Mutational analysis of a minibinder against a flavin reductase-like protein

The site on this flavin reductase-like domain-containing protein from Pseudomonadota poses a mixed chemical problem. A binder has to cover nonpolar side chains on strands and a helix while accommodating neighboring loops, whose polar groups are costly to bury without hydrogen-bond partners. All structures and binding changes described here are computed predictions, not laboratory measurements.

Target sequence: MPTIDSQNLRKTLGAFTTGVTVITTVDPQGRRFGVTANSFSSVSLDPPLVLWSQASTSRSHPAFRDTERFVVNILAVDQIHVSDRFARSGDDKFSGVEIDEGLGGLPIIRGASAFLECRKIATYPGGDHVVFLGQVENLFRGERPPLAFRDGKYLTRLAHDLAEA

Starting minibinder, 82 residues: SDGLFVFVVAESKADAFIAELKKDPDLEFIYEEILKFENGTEIRIKNYTVDGVSIMVFVIPDKNAPKDGKVSFASSNPYFDN

Predicted complex (target, then binder):
């Protein structure tokens, strides 16, 4: 048996600074869904592929499983309140959230640092999580610095916060 | 308990990476998938498990792969709904 256990690995990986995303979609009835995630990764530049993964027990999982598109909204440093809203279970997560409508009517979080509009091209089961593979159809890179997350904490002044480590 | 690690690895480095994983005698192969694109690009996806943790390896041709390898982690007990 290797000396690495999952609890120690999770704790160690918590030291890895990640971005923060809200993944969004819309169903055929026009209902909007969103979930905060830090499992986003690039996969390929050509074709332009990205992935994210979601717990299969997430309340929004059926929506992401059953729709053909999703948007990766890379949150800006001043969007902690958006991150917190989409990290919680609950109804009406979009109330009071400024959005634009993207391809297929999907919600784009206004003010995000960047966004990627994706077509879901495959899913891959991975135990209690499912990986969603997206092919990027449109993208935008804004000027706002991104929101970062490490050890369960948001980093509000990234360069300053990292320097004080 | 559960969790998922996803690795994005360039094809030229994939064999060495997987050989390192296979040093763990408890590593179990679960499935492999190949996704083919019209431009001839092939993406290979390999899923393993070890001690209840899922490991997924995306193997990308070197010319298409991100400059450095990528890793992401998702757990049933995260700060976010990952």
């Amino acid at each position: 048996m290797p000396t690495i256990d999952s609890q120690n690995l999770r704790k160690t990986l918590g030291a890895f600074t990640t971005g923060v995303t809200v993944i969004t979609t819309v169903d055929p009835q026009g209902r909007r869904f969103g979930v905060t995630a830090n499992s986003f990764s690039s996969v390929s530049l050509d074709p332009p592929l990205v992935l994210w993964s979601q717990a299969s027990t997430s309340r929004s999982h059926p929506a992401f499983r059953d729709t053909e598109r999703f948007v990766v909204n890379i949150l800006a440093v001043d969007q902690i309140h958006v991150s917190d809203r989409f990290a919680r279970s609950g109804d009406d997560k979009f109330s009071g959230v400024e959005i634009d409508e993207g391809l297929g009517g999907l919600p784009i979080i206004r003010g995000a640092s960047a966004f990627l509009e994706c077509r879901k091209i495959a899913t891959y089961p991975g135990g209690d999580h499912v990986v969603f593979l997206g092919q990027v159809e449109n993208l935008f890179r804004g000027e706002r610095p991104p929101l970062a997350f490490r050890d369960g904490k948001y980093l509000t002044r990234l360069a300053h916060d990292l320097a004080e480590a | 308990s559960d969790g998922l690690f996803v690795f994005v690895v360039a094809e030229s480095k994939a064999d060495a990476f997987i050989a390192e994983l296979k040093k763990d005698p408890d590593l179990e192969f679960i499935y492999e998938e190949i996704l083919k694109f019209e431009n001839g690009t092939e993406i290979r996806i390999k899923n393993y498990t070890v001690d209840g943790v899922s490991i997924m390896v995306f193997v990308i041709p070197d010319k298409n792969a991100p400059k450095d390898g990528k890793v992401s982690f998702a757990s049933s007990n995260p700060y976010f709904d990952n």

Mutations always refer to the binder. Each candidate is made from, and compared with, the parent sequence, meaning the best design up to that point.

(1) The candidate combines p.Ile60Phe and p.Asn82Glu. Ile60, on the binder's fourth strand, rests against target Val43, while the terminal Asn82 only grazes target Thr36 and Gln54. The pair is predicted to be severely harmful and is dropped. No reliable pose emerges, so contacts cannot explain the loss. A phenyl ring may crowd the space beside Val43, but the added negative charge could also be responsible.

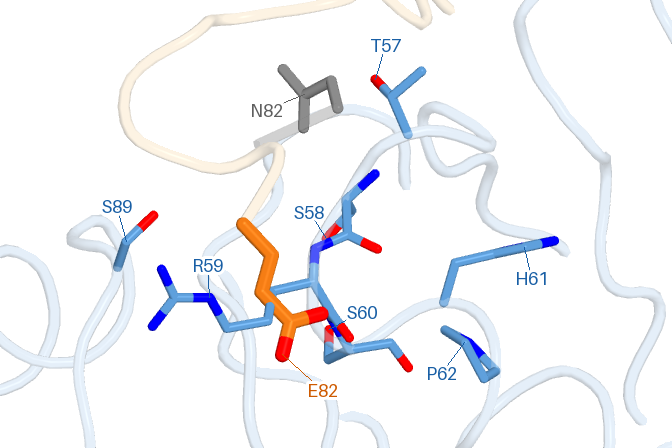
The p.Asn82Glu site near target Ser58, Arg59 and Ser89, with the candidate laid onto the parent's pose (old side chain gray, new one orange, target residues blue). Throughout, dashed lines are the polar contacts of just the one model drawn; a bond that most other predictions lack is treated as absent in the text.

(2) The mutations are p.Phe37Trp and p.Pro66His. Phe37, on the second strand, lies against target Pro47, Leu49 and Ile121, and loop residue Pro66 covers target Ser42 and Val43. This candidate underperforms in silico. Trp37 keeps the same partners, but His66 has no stable contact. Binder Leu4 and Ala74 also lose target Gly126 and His129, respectively, although binder Phe80 gains target Ala87. Loss of proline's packing and rigidity is a plausible cause, though the larger indole may contribute.

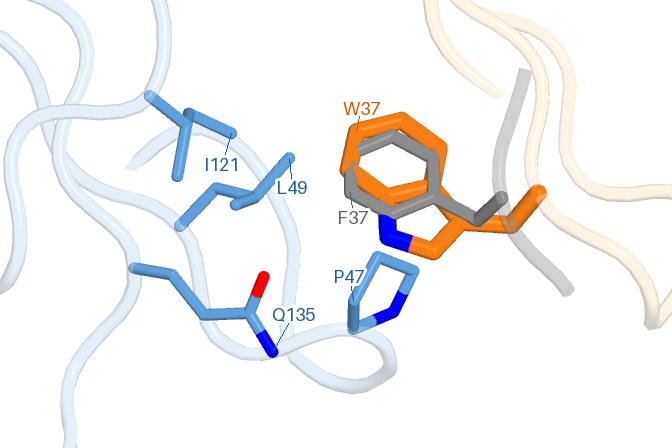
The p.Phe37Trp site with target Pro47, Leu49, Ile121 and Gln135.

(3) Alone, p.Asn82His replaces the terminal residue that brushes target Thr36 and Gln54. It is predicted to be harmless but no improvement, so the parent sequence stands. His82 hydrogen-bonds through its backbone to target Ser58, and both touches target Ala87 and bonds to its backbone. Such contacts at a chain end may barely repay the cost of ordering it.

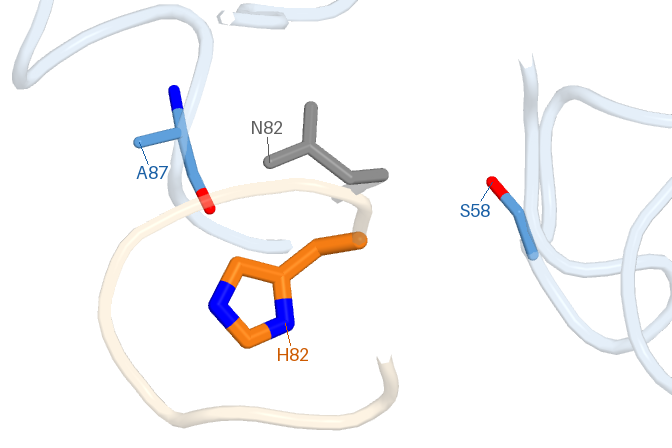
The p.Asn82His site with target Ser58 and Ala87, with the parent laid onto the candidate's pose.

(4) Here p.Asp51Leu accompanies p.Ile60Val. Loop residue Asp51 has no lasting target contact, and Ile60 meets target Val43. Predicted affinity is essentially unchanged, and neither mutation is kept. Leu51 reaches target Thr3, and Val60 still meets Val43. Binder Pro66 gains target Leu45, while binder Ala74 loses target His129. The smaller branched side chain appears sufficient at position 60.

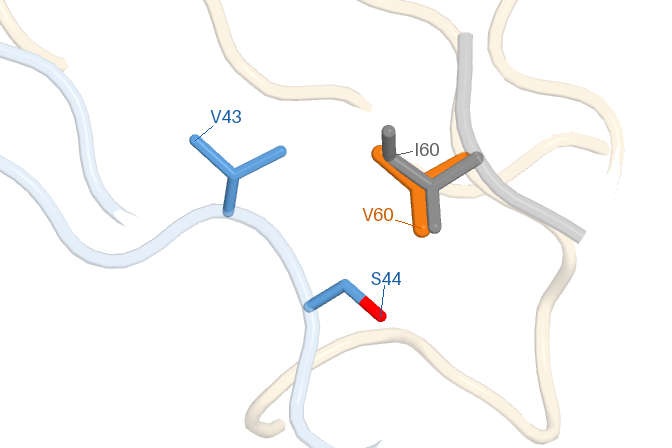
The p.Ile60Val site with target Val43 and Ser44.

(5) This candidate pairs p.Ile60Val, again opposite target Val43, with p.Asp81Gly. Asp81, in the binder's tail, lightly touches target Val35, Thr36, Ala55 and Ser58. The combination is computed to be neutral and is not adopted. Val60 preserves the Val43 contact, whereas Gly81 has no consistent partner, suggesting that the aspartate's glancing contacts contribute little in this parent.

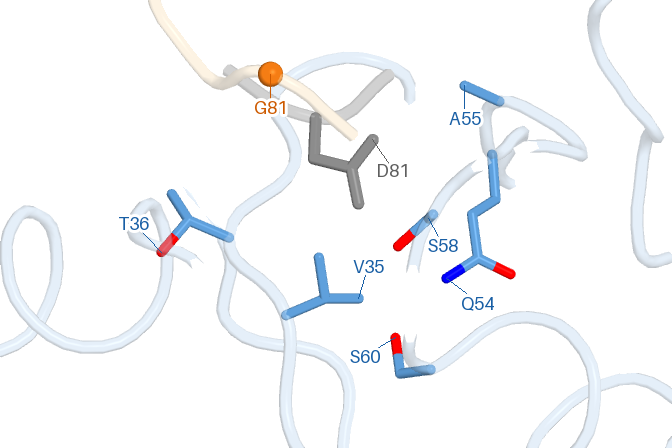
The p.Asp81Gly site with target Val35, Thr36, Ala55 and Ser58.

(6) The mutations are p.Tyr31Leu and p.Ser75Arg. Tyr31, on the second strand, sits against target Tyr124 and Pro125 and hydrogen-bonds to the latter's backbone. Loop residue Ser75 hydrogen-bonds to target Arg10. The candidate is predicted to bind far more weakly. Leu31 makes no sustained contact, and Arg75 only skims target Arg10, Asn38 and His129. Binder Phe58 loses target Val131, while binder Asp26 picks up target Met1. Leucine lacks tyrosine's reach and hydroxyl, and the new arginine may be repelled by Arg10, so either mutation or both could be at fault.

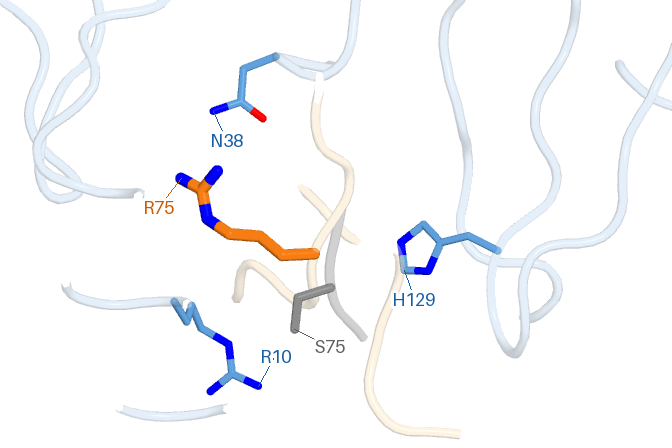
The p.Ser75Arg site with target Arg10, Asn38 and His129.

(7) Two loop mutations, p.Asp2Asn and p.Asn64Val, come together. Asp2 grazes target Asp128. Asn64 hydrogen-bonds through its backbone to target Ser44 and Leu45, and also rests on target Asp46 and bonds to its backbone. The candidate outperforms the parent sequence in silico and replaces it. Asn2 still only grazes Asp128. Val64 keeps the backbone pairing with Leu45 and the Asp46 packing but gives up the other bonds. New hydrogen bonds link binder Thr41 to the Asp46 backbone, and the backbone of binder Ser75 to target His129. Valine may favor an extended local backbone, and neutralizing position 2 may ease repulsion from Asp128, but their contributions cannot be separated.

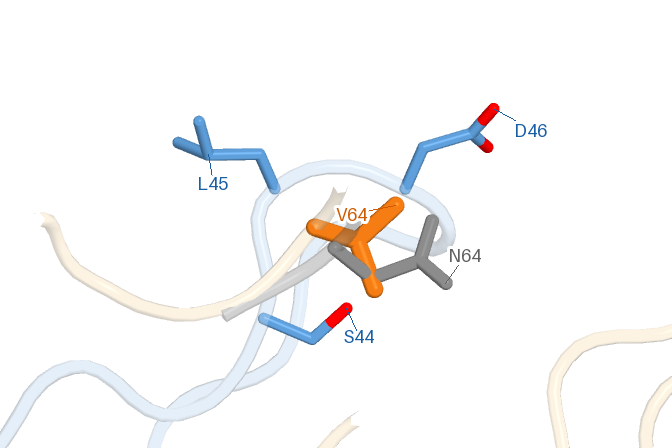
The p.Asn64Val site with target Ser44, Leu45 and Asp46.

(8) The single mutation p.Asn77Asp alters a loop residue in marginal contact with target Asn38. It is expected to enhance affinity and joins Asn2 and Val64 in the parent sequence. Asp77 hydrogen-bonds through its backbone to Asn38 and lies against target Phe149. Binder Phe73 gains packing with target Phe16, and binder Tyr79 and Asn39 gain hydrogen bonds to target Asp84 and the Asp46 backbone, respectively. In exchange, binder Ser72 loses its packing with target Ser39, and binder Ala74 and Ser75 lose contacts with target His129. Because the bond to Asn38 uses the binder's main chain, the carboxylate may act indirectly by reseating the loop.

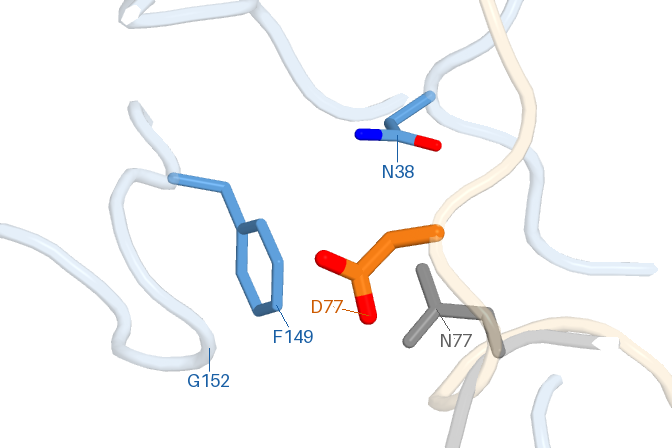
The p.Asn77Asp site with target Asn38, Phe149 and Gly152.

(9) The candidate carries p.Glu33Asp and p.Lys67His. Glu33, on the second strand, leans on target Tyr124, and loop residue Lys67 brushes target Ser42. Computed binding hardly moves, and the parent sequence is retained. Asp33 keeps its packing and adds a hydrogen bond to Tyr124, while His67 bonds to Ser42. Binder Tyr31 gains packing with Tyr124, and binder Ser72 bonds to target Ser41. The added hydrogen bonds may simply replace bonds to water.

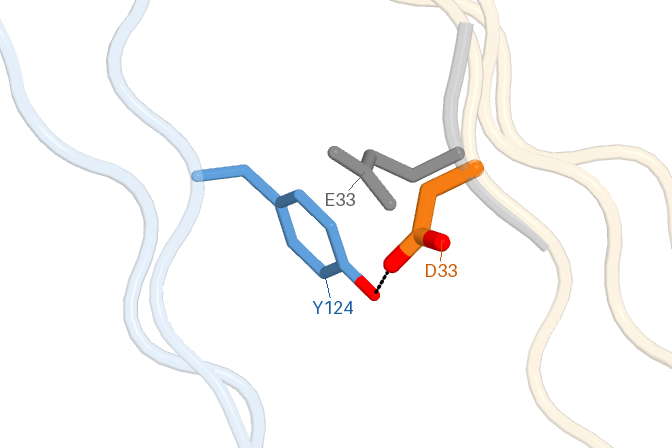
The p.Glu33Asp site with target Tyr124.

(10) On the third strand, p.Thr41Trp replaces a residue that hydrogen-bonds to the backbone of target Asp46 and touches target Pro47. The mutation is computed to be unfavorable. Trp41 contacts both residues but forms no hydrogen bond. Binder Asn39 also loses its bonds to Asp46, and binder Phe37 loses target Ile121, although binder Pro25 gains target Met1. The bulky indole probably disrupts a close polar fit that threonine permits.

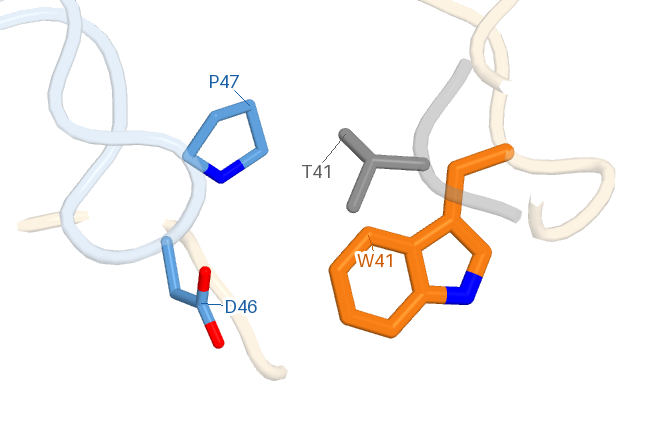
The p.Thr41Trp site with target Asp46 and Pro47.

(11) On the fifth strand, p.Ala74Val enlarges a side chain resting on target Ser39. The candidate matches the parent sequence in silico and is not carried forward. Val74 touches both Ser39 and target Ser41, so there seems to be room for a slightly larger group, though little reward for placing it against these polar residues.

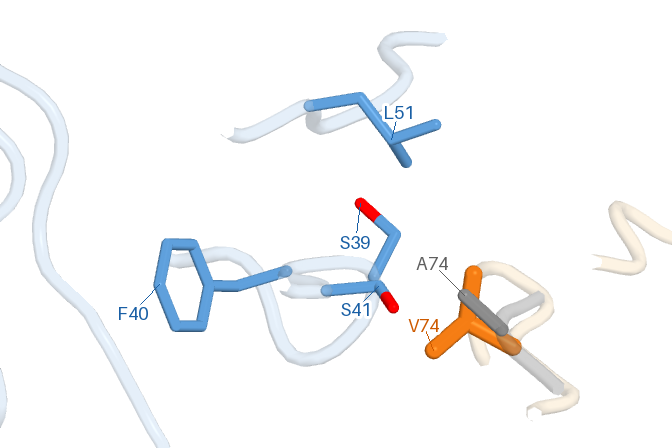
The p.Ala74Val site with target Ser39, Phe40, Ser41 and Leu51.

(12) Now p.Lys67His appears alone, replacing the lysine that skims target Ser42. No appreciable change in affinity is expected, and lysine stays. His67 again hydrogen-bonds to Ser42. Together with candidate 9, this suggests that the bond forms readily but brings little net benefit.

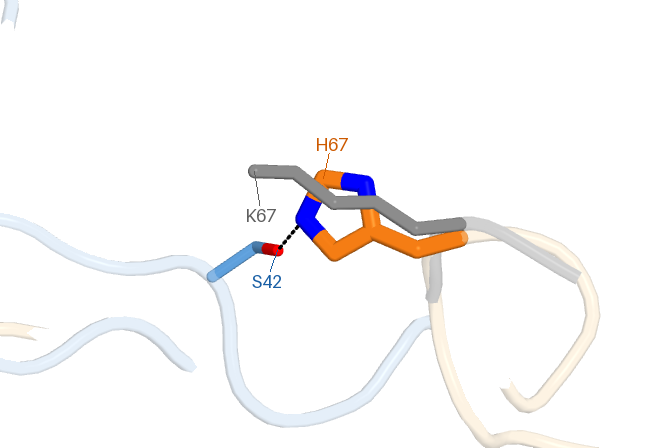
The p.Lys67His site with target Ser42.

(13) Near the amino terminus, p.Asn2Lys changes a residue whose backbone, in the current parent sequence, hydrogen-bonds to target Arg10. The mutation is predicted to be harmless, with no gain, and is not retained. Lys2 keeps that bond and adds contact with target Ser6. A main-chain interaction plausibly accommodates either side chain.

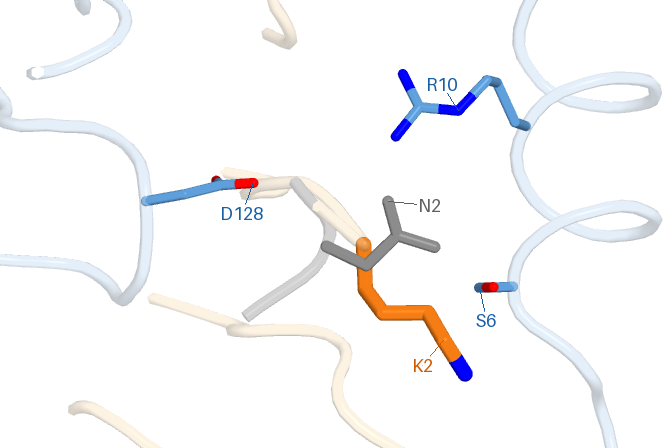
The p.Asn2Lys site with target Ser6, Arg10 and Asp128.

(14) In the tail, p.Phe80His replaces a ring nestled among target Thr36, Asn38, Ala87 and Phe149. It is expected to reduce affinity. His80 retains only Thr36 and Ala87. Binder Asp77 loses both its bond to Asn38 and its packing with Phe149, and binder Leu4 loses target Gly126. The smaller, more polar imidazole probably fills this site less well, loosening the adjacent loop.

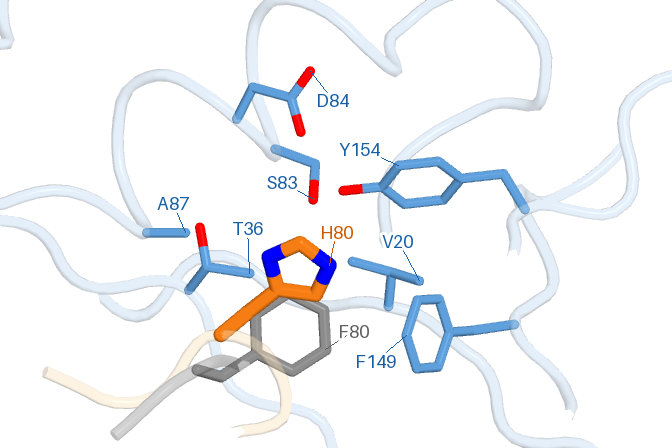
The p.Phe80His site with target Val20, Thr36, Ala87 and Phe149.

(15) On the first strand, p.Phe5Trp enlarges the ring that lies against Leu9 and Leu13 of a target helix. The effect is computed to be neutral, and phenylalanine remains. Trp5 touches the same leucines, suggesting that this surface accepts a larger aromatic group but is already adequately covered.

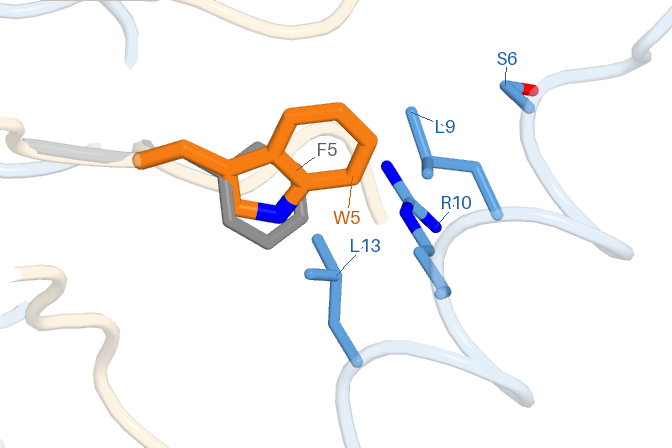
The p.Phe5Trp site with target Ser6, Leu9, Arg10 and Leu13.

The best design overall is candidate 8, carrying p.Asp2Asn, p.Asn64Val and p.Asn77Asp. It is predicted to bind far more tightly than the starting design, and its interface is modelled with confidence.

Final sequence: SNGLFVFVVAESKADAFIAELKKDPDLEFIYEEILKFENGTEIRIKNYTVDGVSIMVFVIPDKVAPKDGKVSFASSDPYFDN

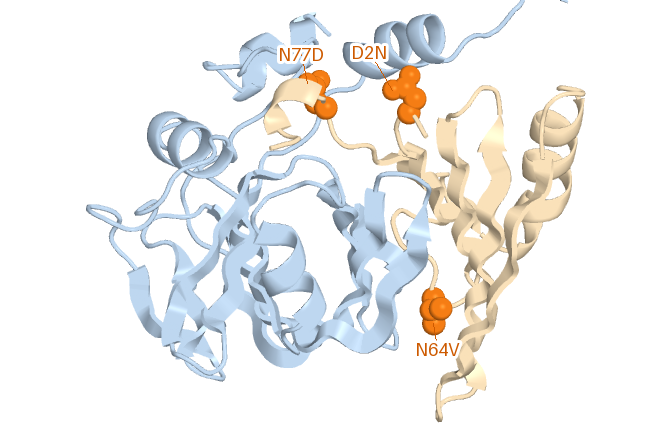
The final complex, with the target pale blue, the binder pale orange and the side chains that differ from the start as orange spheres.

For this target, the predictions favor a nonpolar strand face. Binder Phe5 and Phe73 cover the region around target Leu13, Phe37 meets target Pro47, Leu49 and Ile121, and Met56 and Phe58 cover target Tyr124 and Val131. The roles of positions 56, 58 and 73 rest on modelled contacts alone. Binder position 5 accepts phenylalanine or tryptophan, and position 60 accepts isoleucine or valine.

Around that face, the predictions favor a small hydrogen-bonding residue at binder position 41 beside target Asp46, and aspartate at 77 with phenylalanine at 80 beside target Asn38 and Phe149. Binder Asn2 and Val64 are favored as a pair, with lysine also tolerated at position 2. Tryptophan at 41 and histidine at 80 are disfavored. Keeping binder Tyr31, Pro66 and Ser75 and avoiding phenylalanine at 60 is prudent, although that evidence comes only from paired mutations. Extra peripheral contacts alone bring little predicted gain.